Antibody substitutions at a surface of human PPT2

The surface that this antibody Fv covers on human lysosomal thioesterase PPT2 is made up of several loops and neighbouring parts of helices and strands. It mixes nonpolar, polar and charged side chains. All structures here are computed, and every effect on binding is a prediction drawn from them, not a measurement.

Target sequence: SYKPVIVVHGLFDSSYSFRHLLEYINETHPGTVVTVLDLFDGRESLRPLWEQVQGFREAVVPIMAKAPQGVHLICYSQGGLVCRALLSVMDDHNVDSFISLSSPQMGQYGDTDYLKWLFPTSMRSNLYRICYSPWGQEFSICNYWHDPHHDDLYLNASSFLALINGERDHPNATVWRKNFLRVGHLVLIGGPDDGVITPWQSSFFGFYDANETVLEMEEQLVYLRDSFGLKTLLARGAIVRCPMAGISHTAWHSNRTLYETCIEPWLS

Starting antibody: VH: QVQLVQSGAEVKKPGSSVKVSCKASGGTFSNYAISWVRQAPGQGLEYLGYIIPEYGTAYYNEKFKGRVTITADKSTSTAYMELSSLRSEDTAVYYCARGSKWFDSTPYYMDVWGQGTMVTVSS VL: DVVMTQSPLSLPVTLGQPASISCRSSQSLVHSDGNTYLYWFQQRPGQSPRRLIYKVSNRDSGVPDRFSGSGSGTDFTLKISRVEAEDVGVYYCMQGTYWPPTFGQGTKLEIK

Co-folded model of the target and the binder:
Amino acid sequence: SYKPVIVVHGLFDSSYSFRHLLEYINETHPGTVVTVLDLFDGRESLRPLWEQVQGFREAVVPIMAKAPQGVHLICYSQGGLVCRALLSVMDDHNVDSFISLSSPQMGQYGDTDYLKWLFPTSMRSNLYRICYSPWGQEFSICNYWHDPHHDDLYLNASSFLALINGERDHPNATVWRKNFLRVGHLVLIGGPDDGVITPWQSSFFGFYDANETVLEMEEQLVYLRDSFGLKTLLARGAIVRCPMAGISHTAWHSNRTLYETCIEPWLS
Amino acid sequence: QVQLVQSGAEVKKPGSSVKVSCKASGGTFSNYAISWVRQAPGQGLEYLGYIIPEYGTAYYNEKFKGRVTITADKSTSTAYMELSSLRSEDTAVYYCARGSKWFDSTPYYMDVWGQGTMVTVSS
Amino acid sequence: DVVMTQSPLSLPVTLGQPASISCRSSQSLVHSDGNTYLYWFQQRPGQSPRRLIYKVSNRDSGVPDRFSGSGSGTDFTLKISRVEAEDVGVYYCMQGTYWPPTFGQGTKLEIK
């Protein structure tokens, strides 16, 4: 039998968005128990990411308890950050495959319709004034805003991303790294035609330097210092990178080729 | 200085398949996108798809989905394109081309091209 | 797919005179990262295509400075300031912003 699969959605999203993914899993892995967590949907997805992590933690505990052989996580967009934090704070998780589906793992530095809806007069060049304030950090979007031109403000103000990346001191950082390293595989999925995640390489732990040149994962300080375990995972052969062109941000969970190439092999 | 050398011309019957090779020398291969483009006689260029050999992941133009298979062998620095169920309109010169590294914004654009492989489909 | 339309399709030019080739896309080629992935290729008779210009206006290494690219959004131009005999061939624009990459029909440049 197949391990249960837990699905965590993204910003302004809900469980219905994953109906095609559920069909694909049923076709290739019949009998798999798939739970799409129906928490923080719609505008509730704007609540602070630590609040979301706490709620999702409460939801996954009984599912993991019923599956002692382990579970898989498929986490879409903002949901991939929720899941990574979840794996850090749970000392007893039993996740085999953590599948990160076009998630802004190193942050976001791009204008989106959601940002314009929430902050109508903002642009990526000035959003740091909002996001790196205590008020701004009450919105999930700002919890992973990463302005490469204001790194000192990011490091000081980020209440979420700088902490789970080990970029700012936290008393639990060592324990969080240990917990994250219990994952069997980290499967990174994304691509150049996403259109929302900026830079799209954030889904692979790449990000801009101060000149907006994208540095890959192996060039990032958090990798080189092994702040939360990326270097250890790569050395272990546990990181799978599956880039795919031609997929827009809203299509990752409804593309059969993407599923068959990048997701299906990891749903043991 | 990277060079791409393709396999020789082929004459095929309708309904058969063809496999064209593209060998890289004089540069790095595995973390670059390798694209395939074709050109029917007297016609323009048409993009088929690409592969990133390091990960083995191939990407196809929907026009050719189900008929084209793109693969790579990292140990020999060679990419392959196989086109099945050949028709007379598949008669064309088939080119491979090296793109940029996989982590660039558009890895599938083409700065180095192979010499081309003529594939003729006739009964 | 994004449609790329070139004009003219045939361009006879007197040696030493300028040439201009237009390329229009069916939608804006500005990528979410702010770049515009518009390319120009040259195919001399009997040869493989050769990239001349990348990202609208950047010449590749070894491309003479008589070649220049310009444009924005949906309208792009390749100019040759002074045509030489070696410039004979077919010129293609290509967009790389949207999957799949698509080419214009080509412009055949000939010497009168």

Antibody residues are marked HC (heavy chain) or LC (light chain) and numbered sequentially along each chain; unmarked residues belong to PPT2.

1. LC p.Tyr98Arg alters CDR-L3 of the starting design, which has no reliable pose from which to read contacts. Predicted binding stays equally poor, although the variant becomes the running best. The arginine cannot be placed with confidence either.

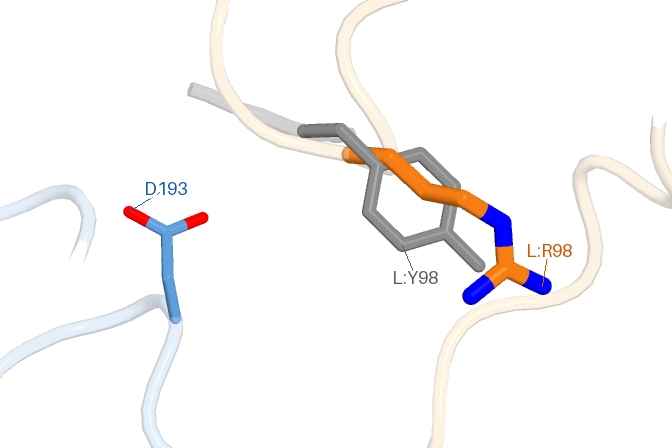
LC p.Tyr98Arg, with the old side chain in gray, the new one in orange and target Asp193 in blue. Each close-up shows one of several predicted models, with close polar atoms joined by dashes; a bond that most other predictions lack is treated as absent in the text.

2. HC p.Tyr59His + LC p.Arg98Tyr changes CDR-H2 and reverses the first substitution; neither old residue has assignable contacts. A large predicted gain makes this the running best. HC His59 lies against Met244 and Gly246 and hydrogen-bonds to the Ala245 backbone, while LC Tyr98 makes no lasting contact. The histidine is the only difference from the start, suggesting that a smaller polar side chain suits this loop better than tyrosine.

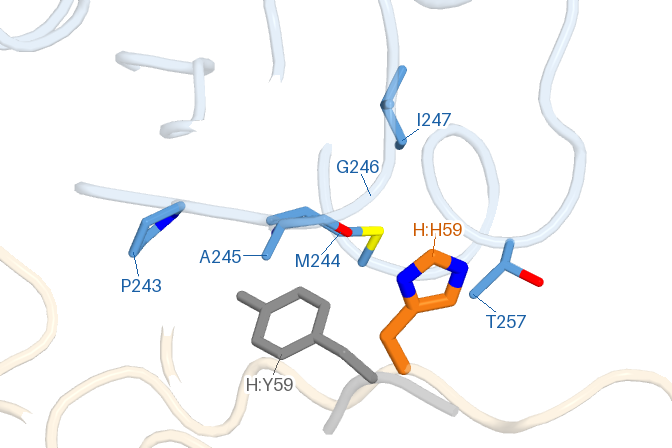
HC p.Tyr59His with target Met244, Ala245 and Gly246.

3. HC p.His59Asn + HC p.Phe103Leu replaces that histidine and a CDR-H3 phenylalanine resting on Gln201, Val214, Leu215 and Glu216. The predicted loss is large, and both are discarded. HC Asn59 keeps only the Ala245 bond, while HC Leu103 retains a backbone bond to Gln201 but now leans on Trp200. Reduced packing at either position may be responsible.

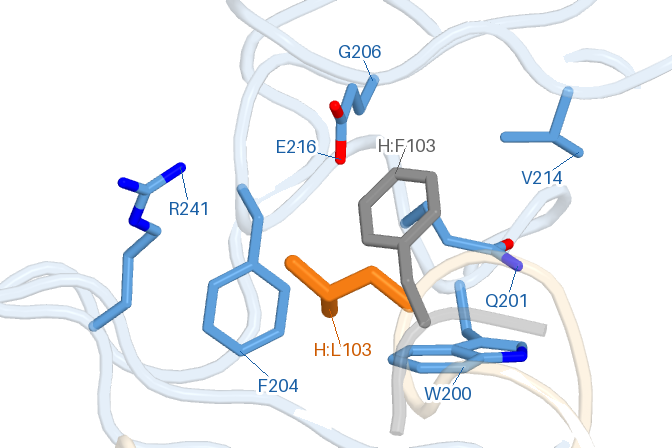
HC p.Phe103Leu with target Trp200, Gln201, Val214 and Glu216.

4. HC p.Tyr50Ile + LC p.His31Arg + LC p.Ser32Tyr changes residues that respectively bond to the Ala245 backbone, bond to Asp193 and touch Gly195. A large predicted loss follows, leaving variant 2 the running best. No dependable pose remains, so contacts cannot show which substitution is responsible.

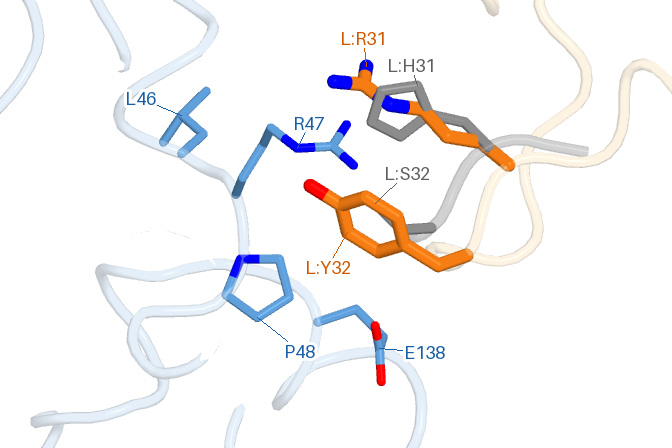
LC p.His31Arg + LC p.Ser32Tyr, with the old binder overlaid on the new pose, near target Leu46, Arg47, Pro48 and Glu138.

5. HC p.Tyr55Glu + HC p.Ser105Leu replaces a tyrosine that bonds to Arg241 and lies against it and Pro243, and a serine that grazes Pro192. The pair is rejected after a large predicted loss. The pose becomes uncertain; removing the aromatic ring or crowding Pro192 could each contribute.

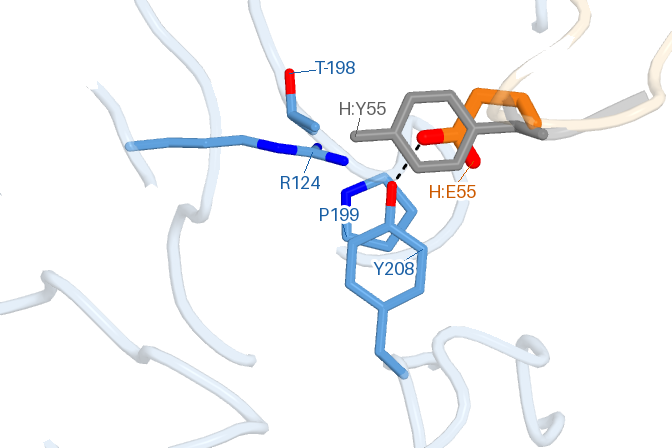
HC p.Tyr55Glu, with the old binder overlaid on the new pose, near target Arg124, Thr198, Pro199 and Tyr208.

6. HC p.Ala33Tyr + HC p.Gly56Ser enlarges residues in CDR-H1 and CDR-H2, neither in regular contact with PPT2. The result is a large predicted gain and a new running best. HC Tyr33 reaches Ala245, whereas HC Ser56 finds no stable partner. The ring plausibly fills a gap, although the two effects are not separated here.

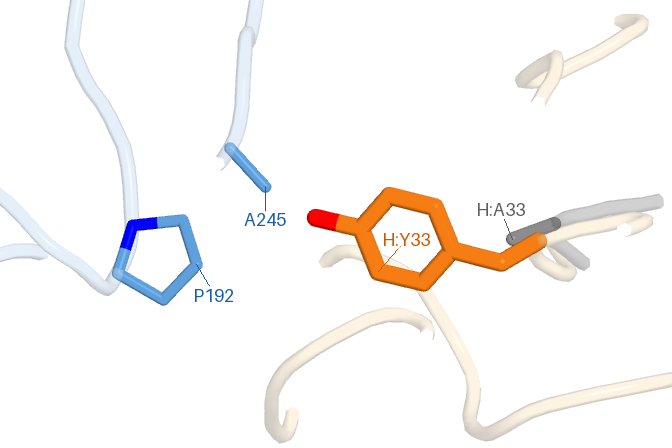
HC p.Ala33Tyr with target Pro192 and Ala245.

7. HC p.Tyr33Trp enlarges the ring that meets Ala245. Predicted binding is essentially unchanged, so tyrosine stays. Tryptophan covers Pro192 as well, but LC His31 and LC Ser32 lose contacts with Asp193 and Gly195, perhaps offsetting the added packing.

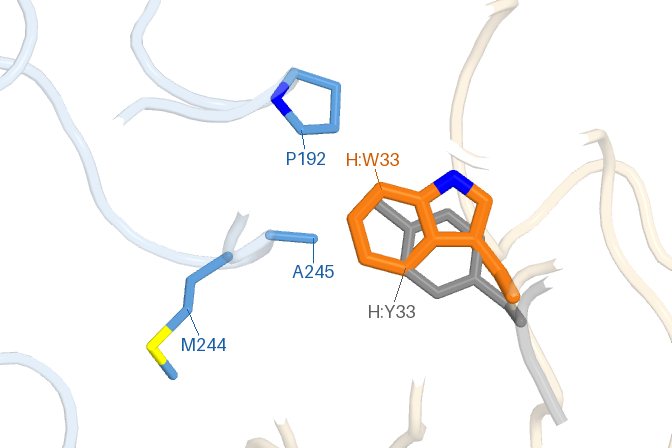
HC p.Tyr33Trp with target Pro192, Met244 and Ala245.

8. HC p.His59Asn + LC p.Ser32Tyr replaces the histidine spanning Met244 to Gly246 and a CDR-L1 serine bonded to the Gly195 backbone. This brings a predicted loss, and variant 6 stands. LC Tyr32 covers Asp194 to Val196 and bonds to the Gly195 and Ile197 backbones, while HC Asn59 keeps only its Ala245 bond. CDR-H3 loses contacts with Pro192 and Asp193, so the new interactions may come at a cost elsewhere.

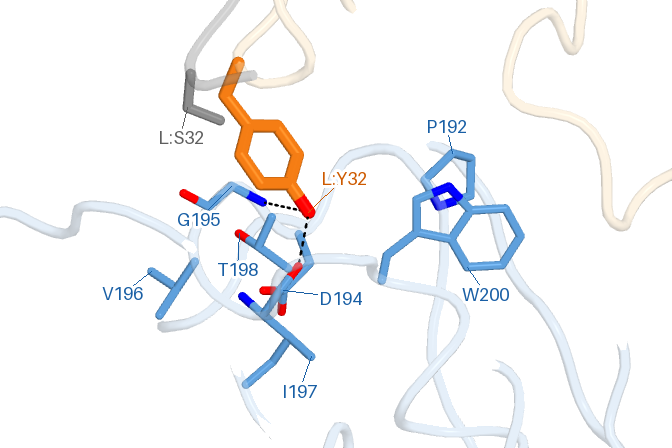
LC p.Ser32Tyr with target Asp194, Gly195, Val196 and Ile197.

9. HC p.His59Asn + LC p.His31Arg replaces the same heavy-chain histidine and the one bonded to Asp193. With a slight predicted gain, both are carried forward. HC Asn59 holds the Ala245 bond, and LC Arg31 forms a salt bridge with Asp193 and bonds to the Pro192 backbone. LC Ser32 now bonds to Asp111 and Thr198. This polar network may outweigh the packing surrendered at HC position 59.

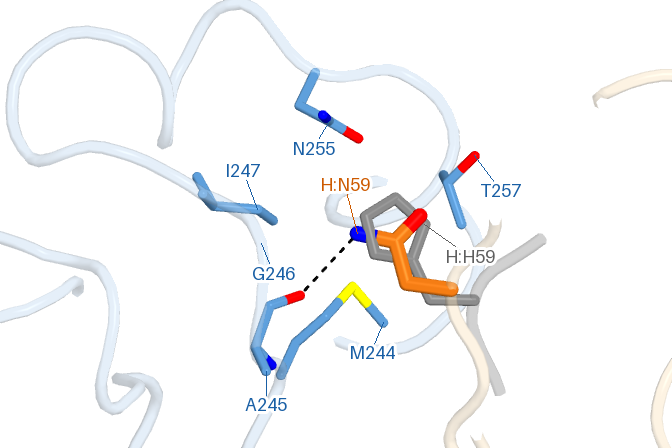
HC p.His59Asn with target Met244, Ala245 and Gly246.

10. HC p.Ser56Gly + LC p.Asn35Asp changes two residues without persistent target contacts. The prediction hardly moves, and variant 9 remains the running best. Neither replacement engages PPT2, consistent with HC Ser56 contributing little.

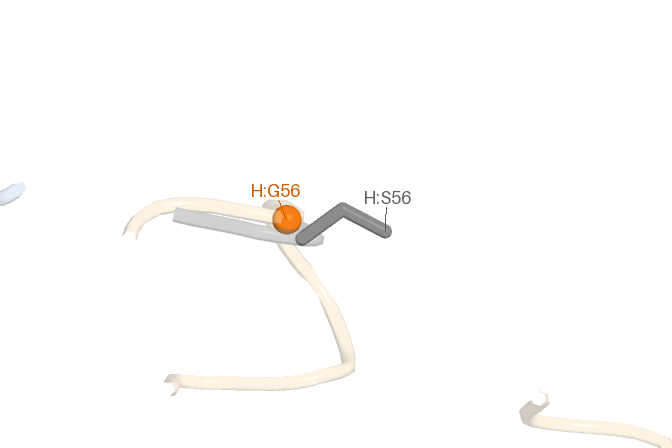
HC p.Ser56Gly, with no target residue near enough to draw.

11. HC p.Tyr50Arg + HC p.Ser56Gly removes the tyrosine that touches Ala245 and bonds to its backbone, along with the unengaged serine. A predicted loss rules the pair out. HC Arg50 pairs with Asp193 and still touches Ala245, but the backbone bond disappears, as does the HC Tyr33 contact. The salt bridge apparently fails to compensate.

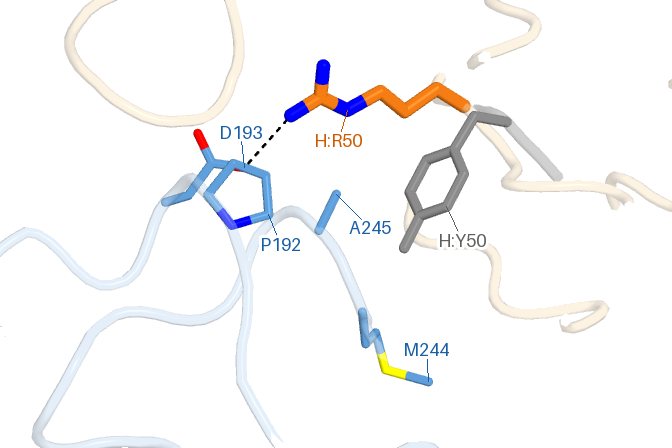
HC p.Tyr50Arg with target Asp193 and Ala245.

12. HC p.Asp104Ser + LC p.Arg31His replaces an aspartate that skims Gln201 and the arginine holding Pro192 and Asp193. The variant shows a large predicted loss and is dropped. HC Ser104 remains marginal, LC His31 disengages, and the pose shifts, costing contacts with Pro243 and Ala245. The missing salt bridge may matter, but histidine serves in variant 6, so HC Asp104 could have a role that its contacts do not reveal.

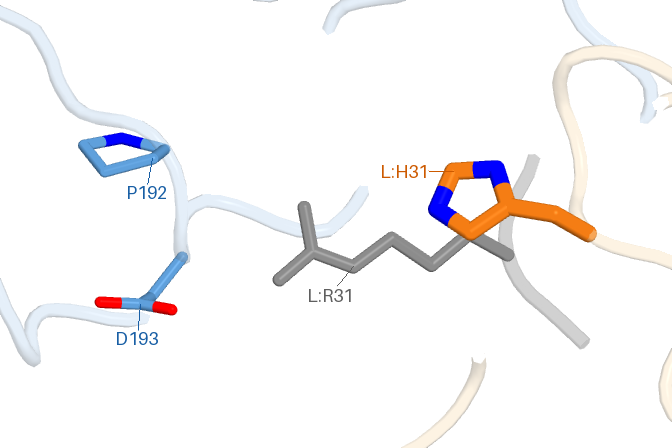
LC p.Arg31His with target Pro192 and Asp193.

13. HC p.Lys101Arg + LC p.Ser32Tyr changes a CDR-H3 lysine with no regular partner and the serine bonded to Asp111 and Thr198. Predicted binding is about level, and neither is kept. HC Arg101 forms a salt bridge with Glu216, while LC Tyr32 trades both bonds for contact with Gly195. These effects may cancel.

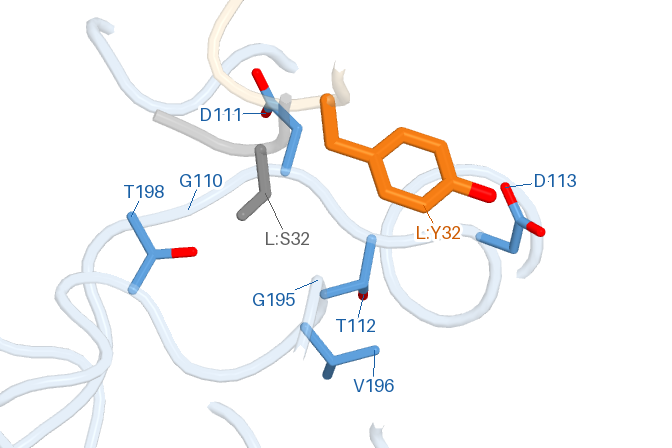
LC p.Ser32Tyr with target Asp111, Gly195 and Thr198.

14. HC p.Gly27Tyr + LC p.Ser32Tyr replaces a CDR-H1 glycine lacking stable contacts and, again, the serine bonded to Asp111 and Thr198. Both are set aside after a large predicted loss. LC Tyr32 bonds to the Asp111 and Gly195 backbones, HC Tyr27 finds no partner, and the antibody shifts, losing the HC Tyr33, HC Tyr50 and HC Ile52 contacts with Ala245 and Pro243. That shift probably matters, but the contacts do not identify its cause.

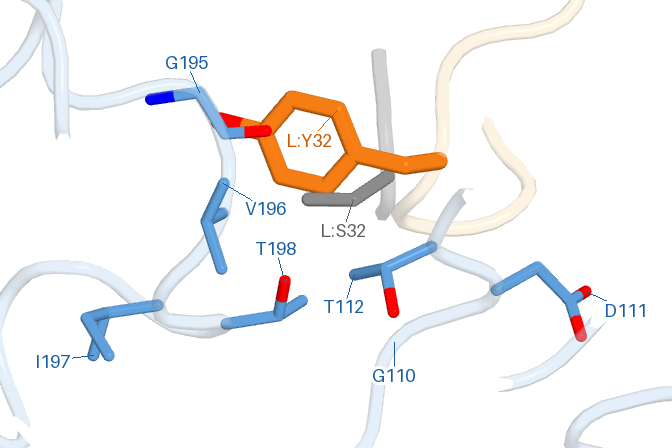
LC p.Ser32Tyr with target Asp111, Gly195, Val196 and Thr198.

The overall best is variant 9, HC p.Ala33Tyr + HC p.Gly56Ser + HC p.Tyr59Asn + LC p.His31Arg relative to the start. It has a confidently modelled interface and represents a large predicted gain.

Final antibody: VH: QVQLVQSGAEVKKPGSSVKVSCKASGGTFSNYYISWVRQAPGQGLEYLGYIIPEYSTANYNEKFKGRVTITADKSTSTAYMELSSLRSEDTAVYYCARGSKWFDSTPYYMDVWGQGTMVTVSS VL: DVVMTQSPLSLPVTLGQPASISCRSSQSLVRSDGNTYLYWFQQRPGQSPRRLIYKVSNRDSGVPDRFSGSGSGTDFTLKISRVEAEDVGVYYCMQGTYWPPTFGQGTKLEIK

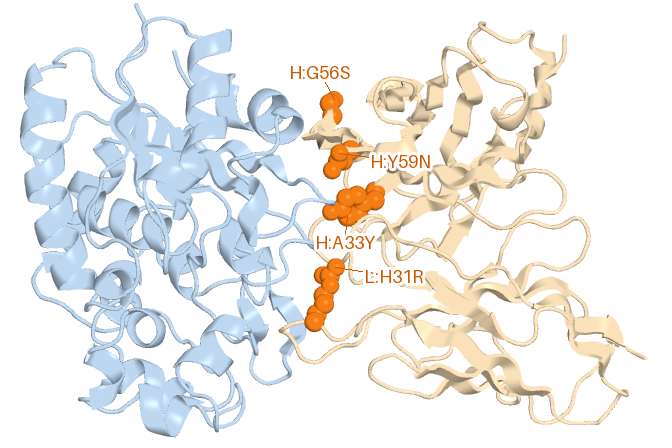
The final complex, with PPT2 in pale blue, the antibody in pale orange and side chains that differ from the start as orange spheres.

The predictions favor a close fit around Arg241 to Gly246: an aromatic ring at HC 33, tyrosines at HC 50 and HC 55, and histidine or asparagine at HC 59 to bond to the Ala245 backbone. In CDR-H3, the favored design sets HC Trp102 against Trp200 and Phe204, and HC Phe103 across Gln201 and Val214 to Glu216. In CDR-L1, it pairs positively charged LC Arg31 with Asp193 and keeps the small, polar LC Ser32.

The predictions argue against removing the rings at HC 50, HC 55 or HC 103, and no variant with tyrosine at LC 32 improves, although all of this evidence comes from combined substitutions. Extra contacts, even salt bridges, appear to offer little when they disturb the fit around Pro243 and Ala245.